# Reshaping a nanobody against a Mycobacteriales carrier domain

Our target comes from a carrier domain-containing protein of Mycobacteriales: MPHPADDTLTHAVADLVAQATDGIIDVSSTETAGTSFADAGMTSLSFLRLVDALEIRYGIEIDLEHDIGSMRTVALIVEYLRAQGLP

Our starting binder is this nanobody: DVQLVESGGGLVQPGGSLRLSCAASGFTFSNWDMSWFRQAPGKEREFIGAIDYDGSSTYYAVSEKGRFTISRDNSKNTLYLQMNSLRPEDTAVYYCAAGLLTSDRDLEGGWLYWGQGTLVTVSS

We number each chain sequentially, without an antibody scheme. The target site has a hydrophobic patch of Phe47, Leu48, Leu64 and Ile68, bordered by Glu65, Arg72 and the stretch from Gly41 to Ser44. The nanobody meets the patch with Trp32 in CDR1 and Leu100 in CDR3, and follows that stretch with residues 102 to 104.

Every structure and outcome here is a computed prediction, untested at the bench. Each mutant is built on, and compared with, the running best, initially our starting design.

## Gly31, Arg53 and Asp110

We begin with glycine in place of Asn31, arginine in place of Tyr53 and aspartate in place of Gly110, a large predicted loss. Asn31 and Tyr53 both contact the target's Arg72, and the mutant cannot be placed reliably. Repulsion between the arginines may contribute.

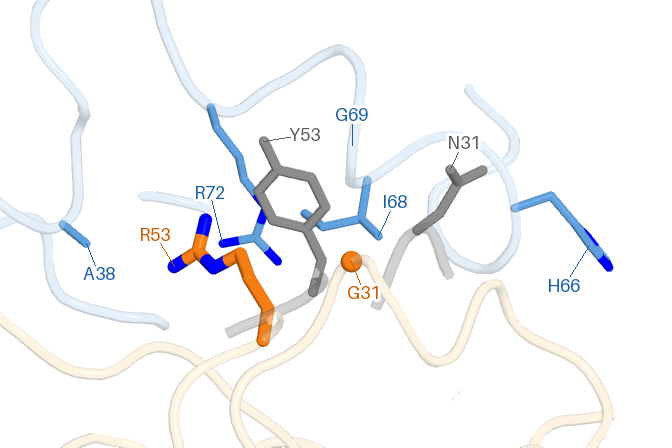
Gly31 and Arg53 near target Gly69 and Arg72, with old side chains gray, new ones orange and target residues blue. Throughout, dashed lines are the polar contacts of just the one model drawn; a bond that most other predictions lack is treated as absent in the text.

## Ile100 and Phe112

Isoleucine in place of Leu100, with phenylalanine in place of Leu112, is predicted to be advantageous. Position 100 keeps its target partners, Phe47, Ile68 and Arg72. Leu112 only grazes the patch, whereas Phe112 rests against target Ser44, Phe47 and Leu48. The larger ring plausibly covers hydrophobic surface that leucine misses, though we cannot separate the replacements. Both carry forward.

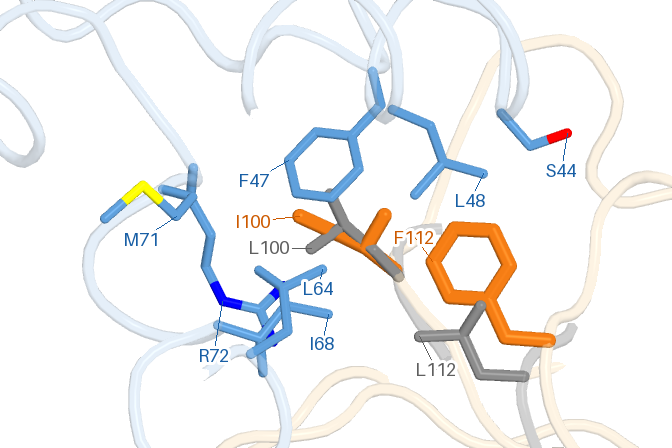
Ile100 and Phe112 with target Phe47, Leu48, Ile68 and Arg72.

## Phe32

With phenylalanine in place of Trp32, predicted affinity is higher. The smaller ring still lies against target Glu65 and Ile68, but gives up Leu64 and a hydrogen bond to the Glu65 backbone. The binder's Phe112 now reaches target Leu64, suggesting that the two phenylalanines share the patch more comfortably. This becomes the running best.

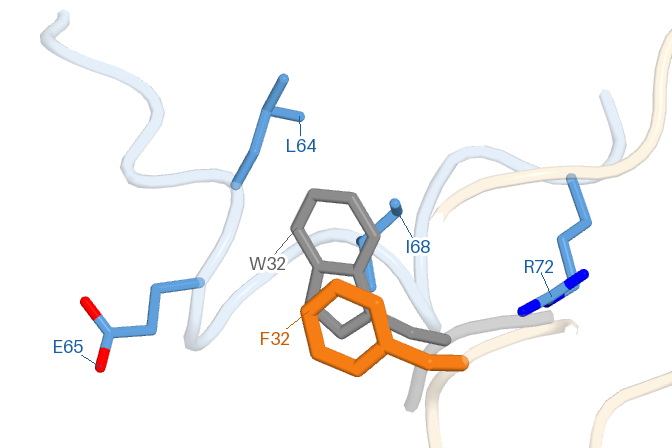
Phenylalanine in place of Trp32, beside target Leu64, Glu65 and Ile68.

## Val53 and His104

With valine in place of Tyr53 and histidine in place of Asp104, the nanobody is predicted to bind far worse. Tyr53 leans on target Arg72, while Asp104 hydrogen-bonds to both the backbone and side chain of target Ser44. No dependable pose emerges, so we can only infer that the substitutes fill these roles poorly.

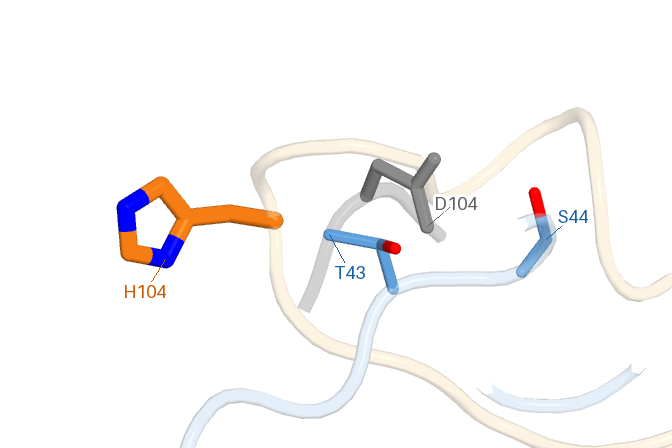
His104, overlaid on the earlier pose, with target Thr43 and Ser44.

## Arg59, Val100 and Arg113

Arginine in place of both Tyr59 and Tyr113, with valine in place of Ile100, scores far below the running best. The tyrosines are peripheral, but Ile100 sits against target Phe47, Ile68 and Arg72. The mutant's placement is uncertain; either reduced packing or added positive charge could be responsible.

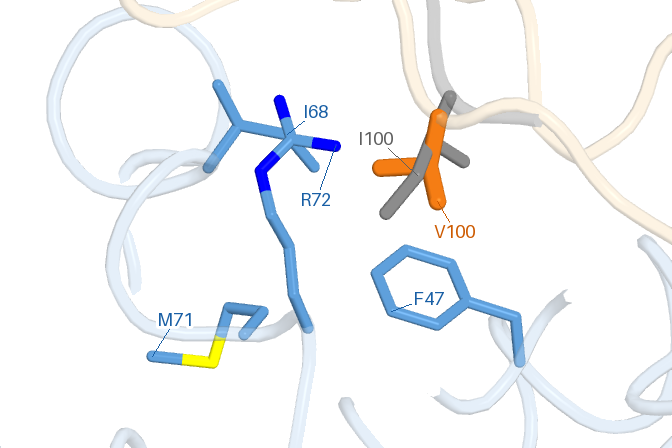
Valine in place of Ile100, near target Phe47, Ile68 and Arg72.

## Trp32, Ala103 and Leu112

Tryptophan in place of Phe32, alanine in place of Ser103 and leucine in place of Phe112 give a large predicted loss. Position 32 keeps its partners, but Ala103 lacks serine's side-chain hydrogen bonds. Where Phe112 covers target Phe47, Leu48, Leu64 and Ile68, leucine merely brushes Ile68, a likely cost.

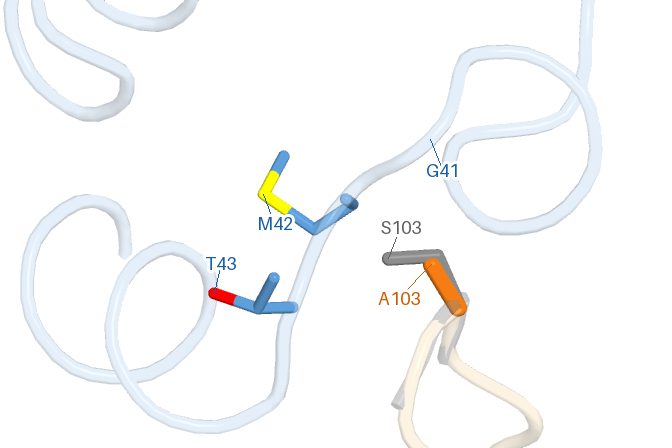
Alanine in place of Ser103, beside target Gly41, Met42 and Thr43.

## Met101, Ile102 and Thr110

Methionine in place of Leu101, isoleucine in place of Thr102 and threonine in place of Gly110 are together predicted to be very damaging. Position 101 stays marginal. Ile102 adds target Phe37, Met42 and Phe47 to threonine's contacts, and Thr110 settles against target Ser44 and Phe47. The interface grows, so the contacts do not explain this result.

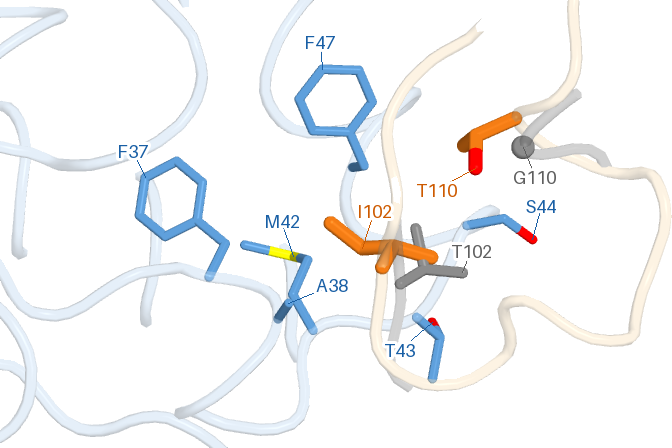
Ile102 and Thr110 with target Phe37, Met42, Ser44 and Phe47.

## Asn101 and Leu103

With asparagine in place of Leu101 and leucine in place of Ser103, predicted affinity is much lower. Leu101 hardly meets the target, but Ser103 hydrogen-bonds to its backbone at Gly41 and Met42. The mutant has no trustworthy pose; perhaps leucine is too bulky for so close an approach.

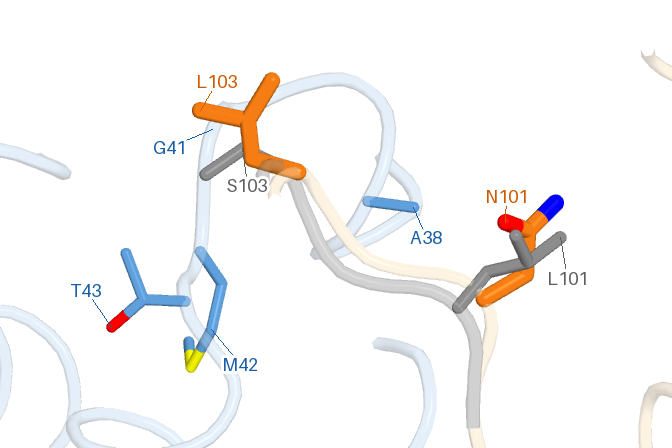
Asn101 and Leu103 near target Ala38, Gly41 and Met42.

## Asn99, Val102 and Phe113

Asparagine in place of Gly99, valine in place of Thr102 and phenylalanine in place of Tyr113 bring a large predicted loss. Of the original residues, only Thr102 makes substantial contact, with target Thr43 and Ser44. Without a reliable pose the cause stays open, although the loop may need glycine's flexibility at 99.

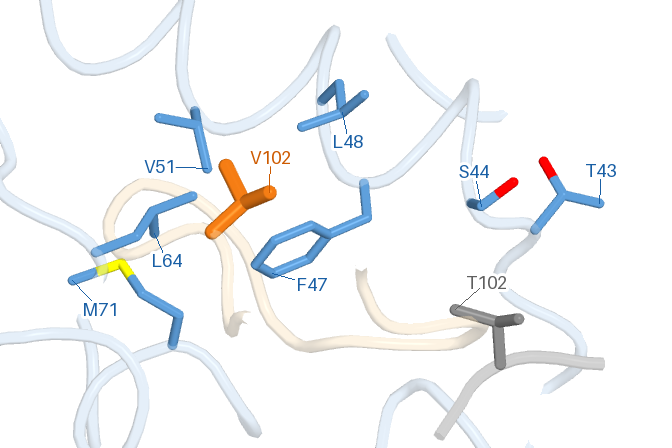
Val102, overlaid on the earlier pose, with target Thr43, Ser44 and Phe47.

## Tyr32, Phe53 and Leu113

A mutant with tyrosine in place of Phe32, phenylalanine in place of Tyr53 and leucine in place of Tyr113 scores far below the running best. One ring gains a hydroxyl where it met target Glu65 and Ile68, and another loses one where it met target Arg72. These look like mild changes, but no convincing complex emerges to show which replacement matters.

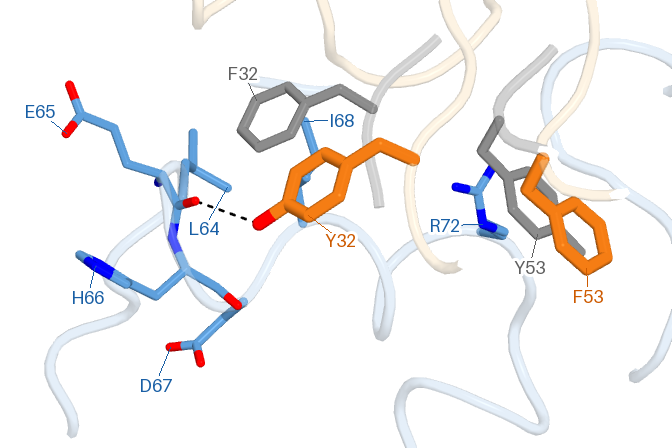
Tyr32 and Phe53 with target Glu65, Ile68 and Arg72.

## Ala103

Alanine in place of Ser103, now alone, is predicted to be tolerated, scoring about level with the running best. The hydroxyl's hydrogen bonds disappear, while contact with target Gly41 and the backbone-to-backbone bond with target Met42 survive. The hydroxyl therefore seems dispensable, which points to positions 32 and 112 in the earlier Ala103 mutant. The running best keeps serine.

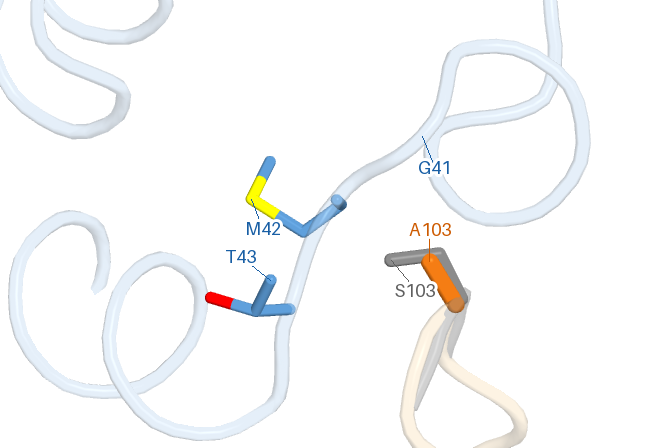
Alanine in place of Ser103, alongside target Gly41 and Met42.

## Gln33

Glutamine in place of Asp33 is predicted to be severely damaging. Asp33 forms a salt bridge with target Arg72, and with the longer, neutral amide the nanobody can no longer be positioned with confidence. Because this replacement stands alone, we have good reason to suspect that the charge pair anchors the interface.

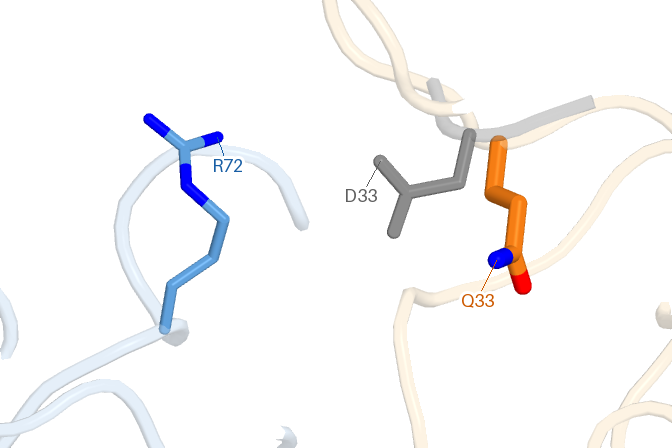
Glutamine in place of Asp33, with target Arg72.

## Asp31, Trp32 and Leu112

With aspartate in place of Asn31, tryptophan in place of Phe32 and leucine in place of Phe112, predicted affinity is far lower. Asn31 bonds to target Arg72 through its backbone, and both phenylalanines cover the patch. The new pose is unresolved, but restoring Trp32 and Leu112 again accompanies a loss, suggesting that the phenylalanine pair matters.

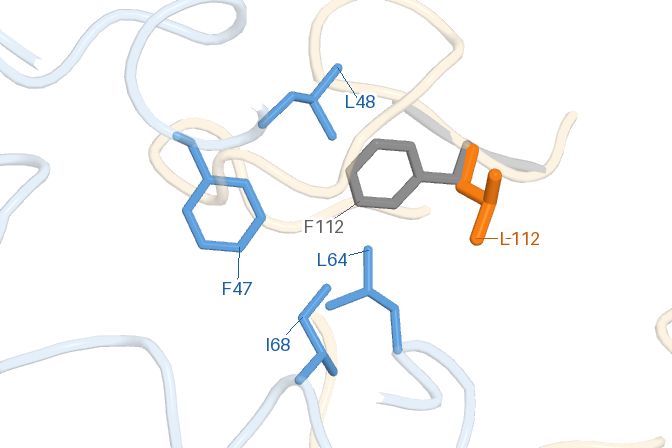
Leu112, overlaid on the earlier pose, with target Phe47, Leu48, Leu64 and Ile68.

## Glu32 and Thr53

Glutamate in place of Phe32, with threonine in place of Tyr53, produces a large predicted loss. The nanobody adopts a different pose, in which neither position holds a lasting contact. Plausibly, removing both rings sacrifices packing against target Ile68 and Arg72, and a carboxylate is unwelcome beside target Glu65.

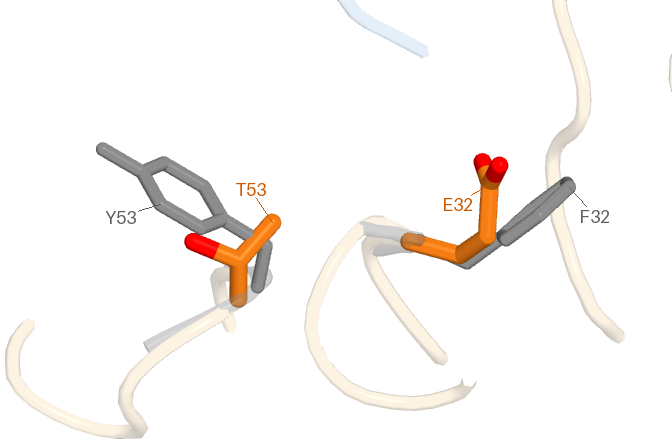
Glu32 and Thr53, with the old binder overlaid on the new pose.

## Ser31, Leu102 and Pro108

Serine in place of Asn31, leucine in place of Thr102 and proline in place of Glu108 give a predicted gain. Ser31 preserves the backbone bond to target Arg72, and position 108 still has no stable contact. Leu102 keeps target Thr43 and Ser44 and adds the hydrophobic Phe37, Met42 and Phe47.

Elsewhere, the binder's Phe27 and the backbone of its Thr28 engage target Glu65, while Phe112 releases target Leu64. Burial of leucine is a tempting explanation, but Ile102 reaches the same residues in a losing mutant, so side-chain shape or the accompanying replacements probably matter. All three carry forward.

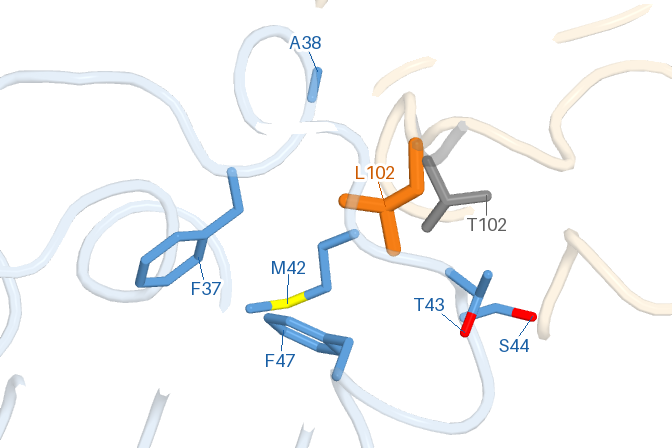
Leucine in place of Thr102, among target Phe37, Met42, Thr43, Ser44 and Phe47.

## Asp31, Leu110 and Phe113

With aspartate in place of Ser31, leucine in place of Gly110 and phenylalanine in place of Tyr113, the nanobody is predicted to bind worse. Asp31 retains the backbone bond, Leu110 reaches target Ser44, Phe47 and Leu48, and Phe113 closes on target Glu65. However, the binder's Val2, Phe27 and Thr28 all lose that glutamate, which may outweigh the new packing.

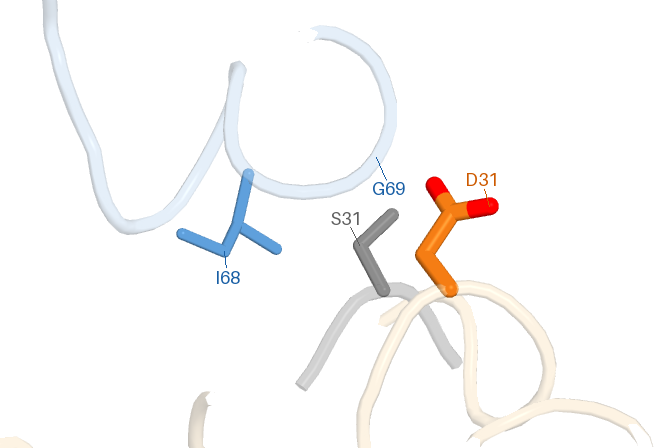
Aspartate in place of Ser31, near target Ile68 and Gly69.

## Lys27, Lys32 and Tyr100

Lysine in place of both Phe27 and Phe32, with tyrosine in place of Ile100, scores far below the running best. Tyr100 keeps isoleucine's partners. Lys32 hydrogen-bonds to the backbone of target Glu65 but leaves target Ile68, while binder positions 2, 27 and 28 lose Glu65. Neither lysine forms a salt bridge, so charge seems a poor exchange for aromatic packing here.

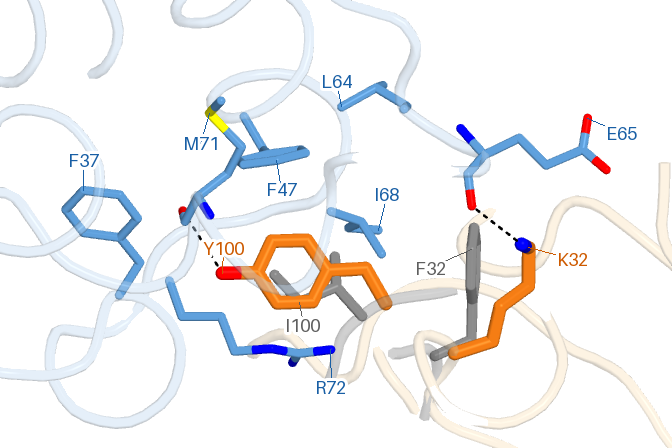
Tyr100 and Lys32 with target Phe47, Glu65, Ile68 and Arg72.

## What this target wants from a binder

The overall best design carries Ser31, Phe32, Ile100, Leu102, Pro108 and Phe112. It is predicted to bind far better than the start, with a confidently modelled interface.

Here is its sequence: DVQLVESGGGLVQPGGSLRLSCAASGFTFSSFDMSWFRQAPGKEREFIGAIDYDGSSTYYAVSEKGRFTISRDNSKNTLYLQMNSLRPEDTAVYYCAAGILLSDRDLPGGWFYWGQGTLVTVSS

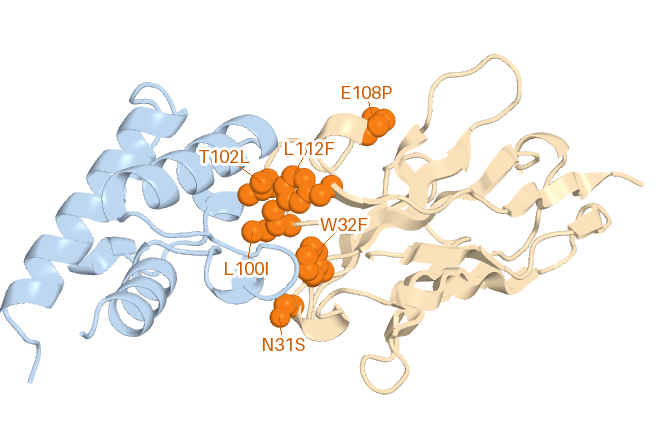
The final complex, with the target pale blue, the binder pale orange and side chains that differ from the start as orange spheres.

The predictions favor well-fitted hydrophobic side chains over the target's patch: phenylalanine at binder positions 32 and 112, isoleucine at 100 and leucine at 102. Among these, only the preference for phenylalanine over tryptophan at 32 is shown in isolation.

Around the patch, they favor Asp33 paired with target Arg72, and a small residue at 103, serine or alanine, whose backbone can bond to target Met42. They also support keeping Tyr53 against target Arg72, Asp104 at target Ser44, and Phe27 and the Thr28 backbone at target Glu65, although that evidence comes from combined replacements.

They argue against neutralizing Asp33 and, more tentatively, against charge at 32, bulk at 103 or replacing Gly110. Finally, they caution us against simply collecting contacts, since a mutant can touch more of this target and still be predicted to bind worse.